# Substitutions in a nanobody designed against a bacterial sulfurtransferase

Target sulfurtransferase: MAELAPKAARINALDDDTFHRRRKTYARAGRIPSSEHVFFGLLIDPATGAYRKPADVKPLFEKIGALDAAKKTVMHCRGGIAATVAALQLARLGRDDVAVYDGSMTEWSQDPQRPFEVTP

Starting nanobody: DVQLQASGGGSVQAGGSLRLSCVASQNLSRFAIVGWYRQVPGSQRERVALIILDEQLFAGSVEGRFTISRDNAKNSIYLQMNNLKPEDSAVYYCRAGSEHTYWGQGTQVTVSS

Modelled complex:
């Protein structure tokens, strides 16, 4: 019996303090519920600013199950740019169904009816 | 409300070349992801080439034979296809977007032996 695949997974590319509500960088501290987390800074070489090789970042995505092709994956951050780095690295690892929520937390945090996860 | 119009398909002998064009109705530079996909009847649409952050990604089966470019001033995405093979026959769809994915209507490429 076929099981329906999840429609989308969310990956948050923000720094650890913003993700875990220790720092407020948009209108409401917190995150979109059920978001997985991969800080975009781990996807670039801090000394050169170049993108790290796909093989070197693969474990970060494997750890959160982001290489499972069963579901579309949508990246977000504060305004969309850092999330696009994550989308690139996923696409380089073979994911065809990557997307970027370009409104990101700037848009999400301004709507009081949208759910938030606020646990540290 | 974003229209993508693909063109440049046709019939060609194996070993030949074609250049596909895709024109967007809005400023192409606003989209995080652009590229080309293809589909053979009865199969899923598959990735051919993408541009993300000015990085180009290709399916292994076309690498070295195809090139992709974008011209933001002309709101256009191009796919240059060289050394075409019969297995490249498909409808080619351009793609553009960020969260929402917009698709062109498709352009048929037919490569005969």
């Amino acid at each position: 019996m076929a099981e329906l695949a999840p429609k989308a997974a969310r990956i948050n590319a923000l720094d650890d303090d913003t993700f875990h509500r220790r720092r407020k960088t948009y209108a409401r501290a917190g995150r979109i519920p059920s978001s997985e987390h991969v800080f975009f800074g781990l996807l670039i070489d801090p000394a050169t600013g170049a993108y790290r090789k796909p093989a070197d970042v693969k474990p970060l995505f494997e750890k959160i199950g982001a290489l499972d092709a069963a579901k579309k994956t949508v990246m977000h951050c504060r305004g969309g740019i850092a999330a696009t780095v994550a989308a690139l690295q996923l696409a380089r690892l073979g994911r065809d169904d990557v997307a970027v929520y370009d409104g990101s937390m700037t848009e999400w945090s301004q709507d009081p009816q949208r759910p938030f996860e606020v646990t540290p | 409300d974003v229209q993508l119009q693909a063109s440049g398909g046709g019939s060609v002998q194996a070993g030949g070349s074609l250049r596909l064009s895709c024109v967007a109705s809005q400023n192409l530079s606003r989209f995080a992801i652009v590229g080309w996909y293809r589909q053979v009847p009865g199969s899923q649409r598959e990735r051919v080439a993408l541009i993300i952050l000015d990085e180009q990604l290709f399916a292994g089966s076309v690498e070295g034979r195809f090139t992709i470019s974008r011209d933001n001033a002309k709101n256009s995405i191009y796919l240059q296809m060289n050394n075409l093979k019969p297995e490249d026959s498909a409808v080619y769809y351009c793609r553009a977007g960020s969260e929402h994915t917009y698709w062109g209507q498709g352009t048929q490429v037919t490569v005969s032996s």

The site combined a helical face of the target (T84, V85, L88, A91, R92) with loop residues Y51 and D96 to D102. The binder's CDR2 lay against the helix, while CDR1, CDR3 and the framework met the loop. Numbering runs sequentially along each chain, without an antibody scheme, and all substitutions were in the binder. Every structure and binding effect here was computed, not measured.

## Round 1: I to Y at position 52

Following this substitution, the complex was predicted to be far less stable. I52, in CDR2, had rested against target L88, and the variant had no reliable pose. The larger ring may not have fitted in these surroundings. The starting design remained the current lead.

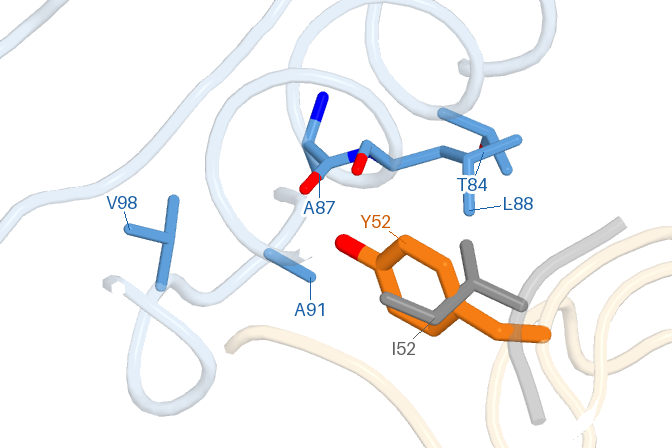
I to Y at position 52 near target A87, L88 and A91, with the old side chain gray, the new one orange and target residues blue. Here and below, any dashes link polar atoms that lie close in one sampled model; the text follows the consensus of the predictions, so the two can differ.

## Round 2: L to I at position 28, A to Y at 32, I to Y at 52, L to N at 53

This set was flagged for a predicted affinity gain and became the current lead. In CDR1, A32 had touched only target V100. Y32 also reached G80, I81, T84 and D102 and hydrogen-bonded to the G79 backbone. Binder Y52 spread across target A87, L88 and A91, whose small alanines plausibly left room for a ring. N53 kept target T84 but gave up V85 and L88, and position 28 made no steady contact either way.

Elsewhere, binder I33 and R95 lost contacts with target V98, and binder E99 came near the like-charged target D102. No substitution could be credited alone, but Y52 evidently depended on its neighbors.

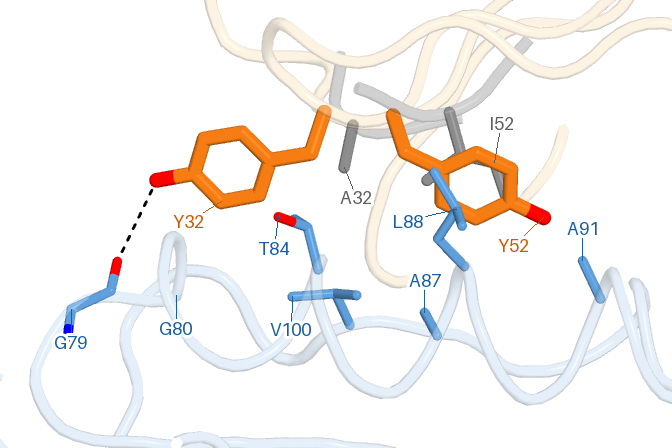
A to Y at position 32 and I to Y at 52, with target G79, G80, T84, L88 and V100.

## Round 3: L to Y at position 57

Swapped into the current lead, this change sharply impaired predicted binding and was dropped. L57, in CDR2, had lain against target R92. With tyrosine no dependable pose emerged, perhaps because the ring was too bulky beside the helix.

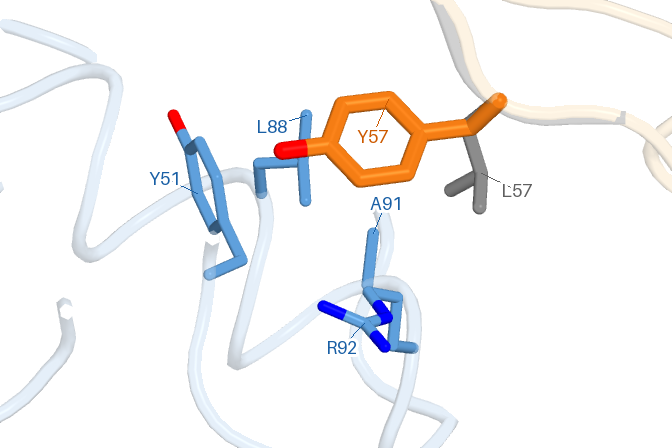
L to Y at position 57, overlaid on the earlier pose, near target L88, A91 and R92.

## Round 4: Y to F at position 32, Y to H at 52, E to H at 55, R to Y at 95

These substitutions were expected to weaken the complex greatly and were not kept. They removed the Y32 hydroxyl, shrank the ring at 52, replaced E55 beside target Y51, and took away the arginine that hydrogen-bonded to the target D96 backbone. The pose became uncertain, and the cause could not be singled out.

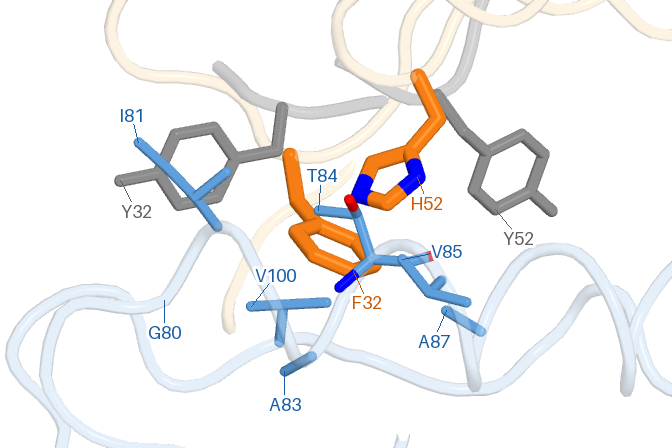
Y to F at position 32 and Y to H at 52, overlaid on the earlier pose, near target G80, T84 and A87.

## Round 5: Y to A at position 32

Predicted binding went down steeply, so Y32 stayed. A methyl group could hardly span the target surface from G79 to T84 and across to D102, and no reliable pose was found. This suggested that the large side chain was an anchor.

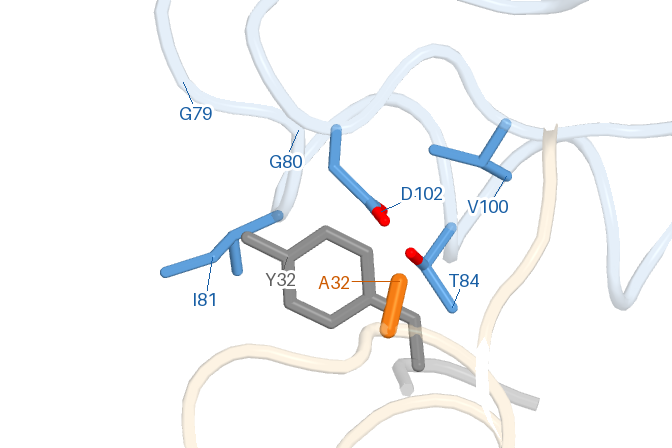
Y to A at position 32, with target G79, G80, I81, T84, V100 and D102.

## Round 6: D to R at position 54

Following this substitution, the modelled complex was more stable, and the variant became the current lead. Neither residue at this CDR2 position touched the target steadily, so contacts did not explain the gain. Reversing the charge may have acted indirectly.

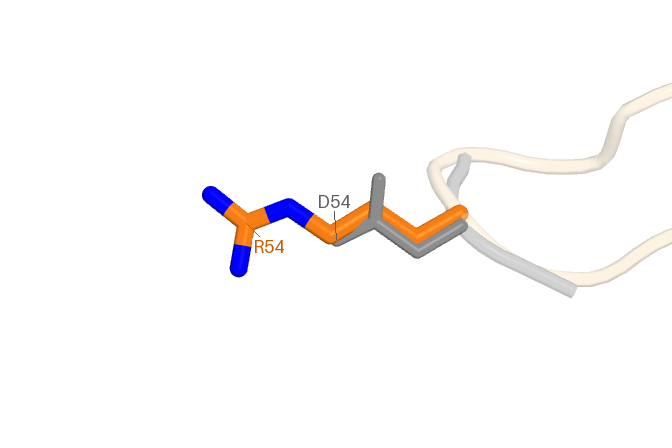
D to R at position 54, with no target residue close enough to draw.

## Round 7: V to I at position 34, Y to I at 52, N to L at 53, G to S at 97

This set was flagged for a large predicted affinity loss and discarded. Binder V34 and G97 had made no steady contact, whereas Y52 and N53 had covered the target helix from T84 to A91. The variant could not be placed with confidence. Losing the ring was a plausible but unisolated cause.

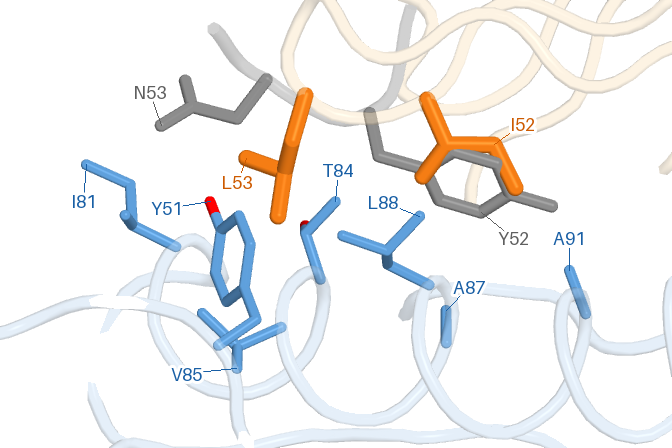
Y to I at position 52 and N to L at 53, with target T84, A87, L88 and A91.

## Round 8: Y to A at position 32

Swapped into the current lead, now carrying R54, alanine again severely impaired predicted binding and was rejected. This time a pose was available. A32 touched only target V100, losing the G79 hydrogen bond and the packing against G80, I81, T84 and D102. Binder Y52 picked up target T84, apparently too little to compensate.

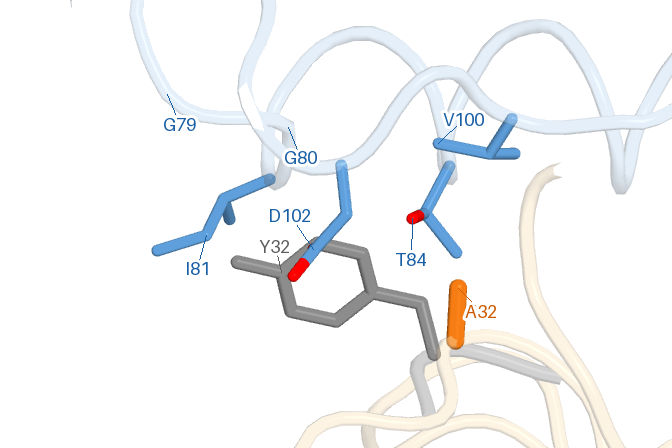
Y to A at position 32, beside target G80, I81, T84 and V100.

## Round 9: Y to M at position 32

Methionine was expected to leave the complex about as stable, and the current lead kept tyrosine. M32 lost target I81 and the G79 hydrogen bond, but held G80, T84 and D102 and added V100. Reach and packing therefore seemed to matter more than a ring or hydroxyl.

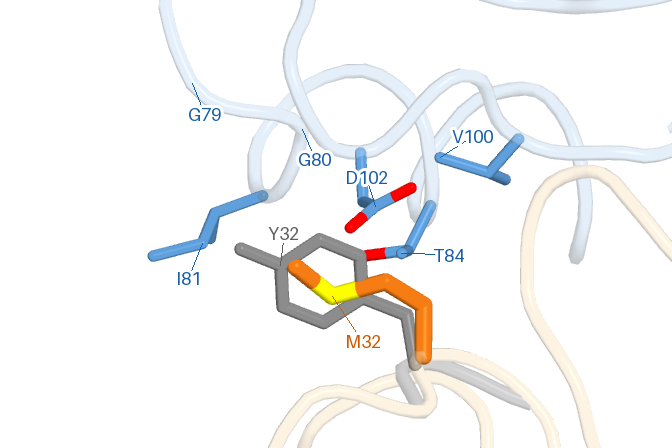
Y to M at position 32, with target G80, T84, V100 and D102.

## Round 10: Y to H at position 32, Y to W at 52, R to Y at 95, S to W at 98

Predicted binding fell a long way, and none of these was kept. Both packing tyrosines were replaced, the R95 link to target D96 was removed, and a bulky indole displaced the serine beside target V100 and D102. Without a trustworthy pose, the effects were inseparable.

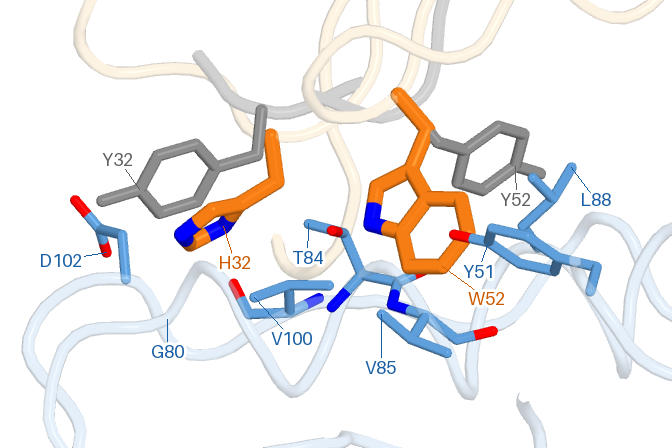
Y to W at position 52 and Y to H at 32, overlaid on the earlier pose, near target T84, L88 and V100.

## Round 11: Y to A at position 52

Following this substitution, the complex was computed to be much less stable, so Y52 stayed. Alanine probably left target A87, L88 and A91 uncovered, and no firm pose remained. The tyrosine that had been unfavorable in round 1 now appeared to be needed.

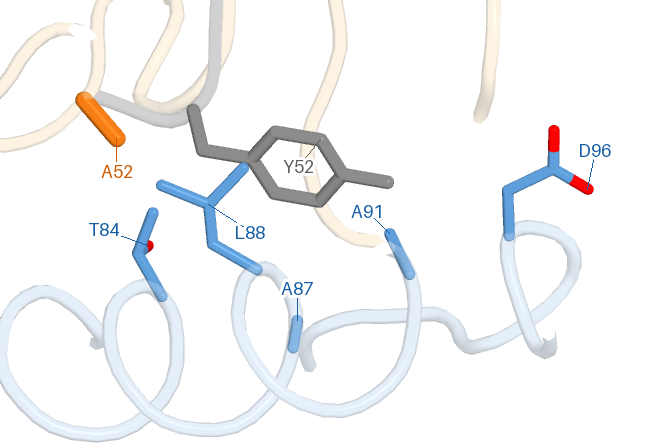
Y to A at position 52, with target A87, L88 and A91.

## Round 12: R to I at position 95

This change was flagged for a major predicted affinity loss and dropped. R95, in CDR3, had hydrogen-bonded to the target D96 backbone. An isoleucine side chain is shorter and has no donor, which may explain why the pose became unreliable.

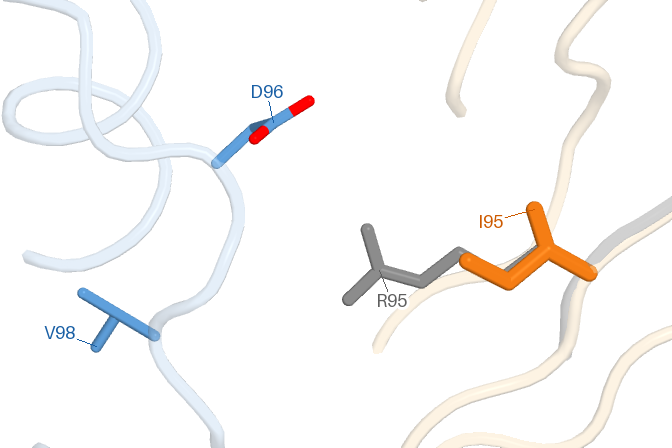
R to I at position 95, overlaid on the earlier pose, near target D96 and V98.

## Round 13: Y to A at position 32, I to R at 33, Y to I at 52, N to L at 53

Swapped into the current lead, these changes impaired predicted binding and were not carried forward. On the target, A32 kept to V100 and I52 to L88, while L53 lay against Y51, T84 and V85. Binder I33 had only grazed target V98 and V100, but R33 hydrogen-bonded to the V98 backbone. Binder S98 also gained a hydrogen bond to target D102. These additions may have made the loss milder than with A32 alone.

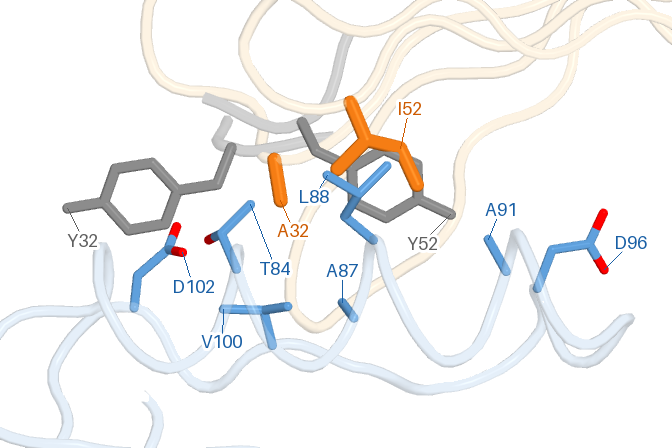
Y to A at position 32 and Y to I at 52, with target T84, L88 and V100.

## Round 14: F to L at position 31

This substitution was expected to strengthen the complex and gave the new current lead. Neither side chain at this CDR1 position made steady target contact, and neighboring Y32 lost its hydrogen bond to target G79. The contacts left the gain unexplained, though they again suggested that this bond was dispensable.

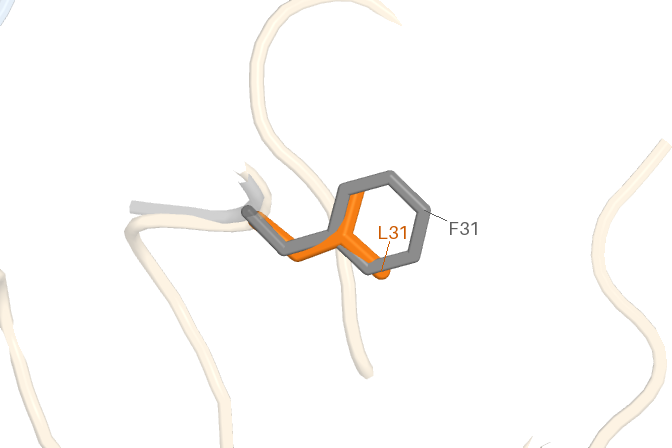
F to L at position 31, with no target residue near enough to show.

## Round 15: Y to N at position 52, N to E at 53, E to R at 55, S to K at 98

Predicted binding dropped sharply, and the set was discarded. Polar and charged side chains replaced those lying against target Y51, T84, A87, L88 and A91, and lysine replaced the small serine beside target V100. No credible pose resulted, possibly because the largely nonpolar patch was poorly matched.

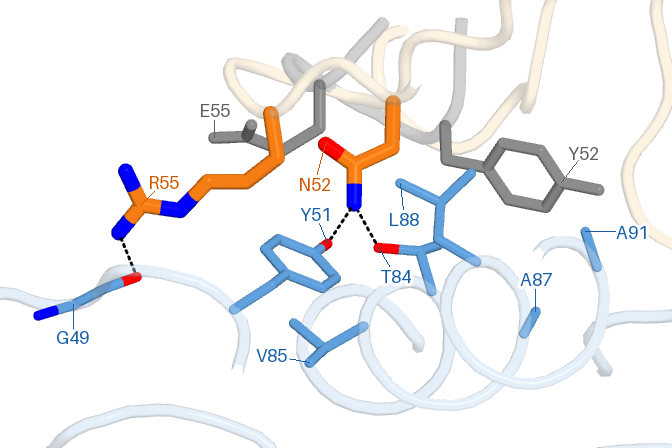
Y to N at position 52 and E to R at 55, with target Y51, A87, L88 and A91.

## Round 16: S to R at position 98

Following this substitution, the predicted complex was far less stable, and serine stayed. Binder S98 had formed a backbone-to-backbone hydrogen bond with target V100 and sat against D102. Despite that nearby acid, arginine gave no reliable pose. Its bulk may have disturbed the close backbone pairing.

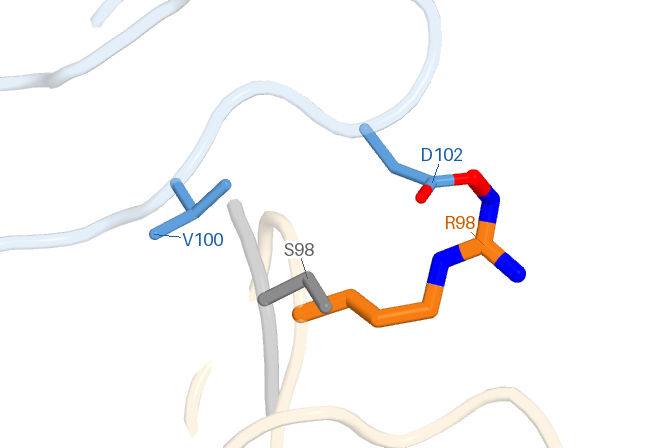
S to R at position 98, with target V100 and D102.

## Round 17: Y to N at position 52, N to Y at 53, L to N at 57, E to S at 99

This set was flagged for a large predicted affinity loss and rejected. Asparagines replaced the hydrophobic side chains covering target A87, L88, A91 and R92, and a ring was added beside T84. Binder E99 had paired with the target V100 backbone and touched Y101. Serine removed its charge near D102, but with the pose unresolved, any benefit was hidden.

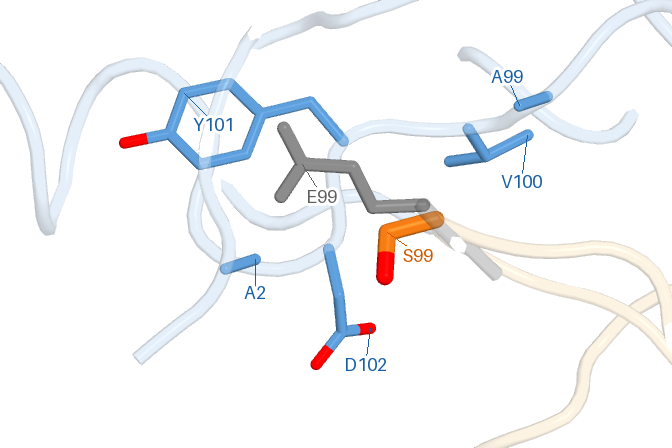
E to S at position 99, with target V100, Y101 and D102.

## Round 18: Y to H at position 52

Swapped into the current lead, histidine greatly impaired predicted binding and was dropped. No dependable pose was found. The smaller, more polar ring probably covered target A87, L88 and A91 less well than tyrosine.

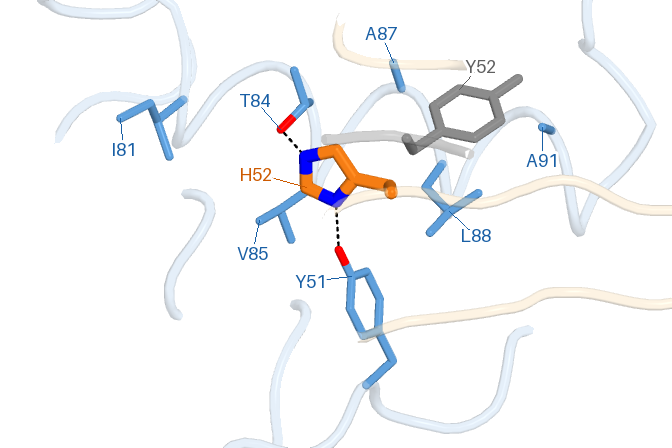
Y to H at position 52, with target A87, L88 and A91.

## Round 19: L to F at position 31, Y to A at 32, Y to I at 52, N to L at 53

These reversions were expected to weaken the complex greatly and were not kept. The starting contacts returned, with A32 on target V100, I52 on L88, and L53 on T84, V85 and L88, while F31 made none steadily. Binder I33 and R95 regained target V98, which apparently did not replace the tyrosines' broader coverage.

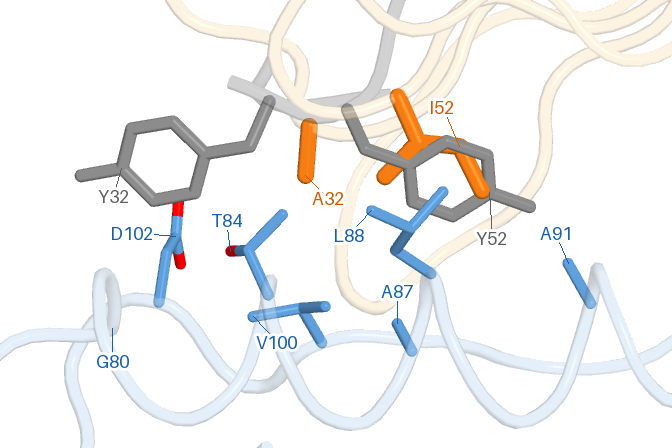
Y to A at position 32 and Y to I at 52, with target G80, T84, L88 and V100.

## The final design and what the target wants

The best design came from round 14: DVQLQASGGGSVQAGGSLRLSCVASQNISRLYIVGWYRQVPGSQRERVALIYNREQLFAGSVEGRFTISRDNAKNSIYLQMNNLKPEDSAVYYCRAGSEHTYWGQGTQVTVSS

It carried I28, L31, Y32, Y52, N53 and R54, had a confidently modelled interface, and was predicted to bind far better than the start.

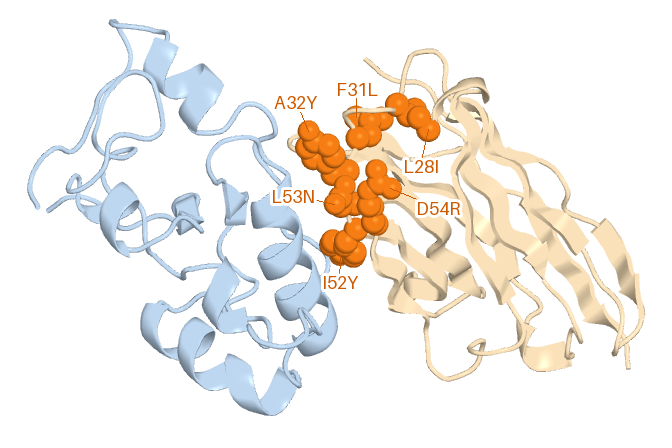
The whole final complex, with the target pale blue, the binder pale orange and side chains that differ from the start as orange spheres.

The predictions favored a large side chain at binder position 32, tyrosine or methionine, reaching target G80, T84 and D102. They favored Y52 over target A87, L88 and A91, but only as part of the set that brought Y32 and N53. Binder L57 suited the helix near target R92, R95 supplied a donor to the target D96 backbone, and a small S98 sat beside E99 in backbone pairing with target V100.

Framework Y37 and R47 held target D96 by a hydrogen bond and a salt bridge, though neither was varied. Binder L31 and R54 were favored without steady contact. The predictions argued against alanine at 32, alanine or histidine at 52 once the tyrosine pair was in place, tyrosine at 57, isoleucine at 95 and arginine at 98.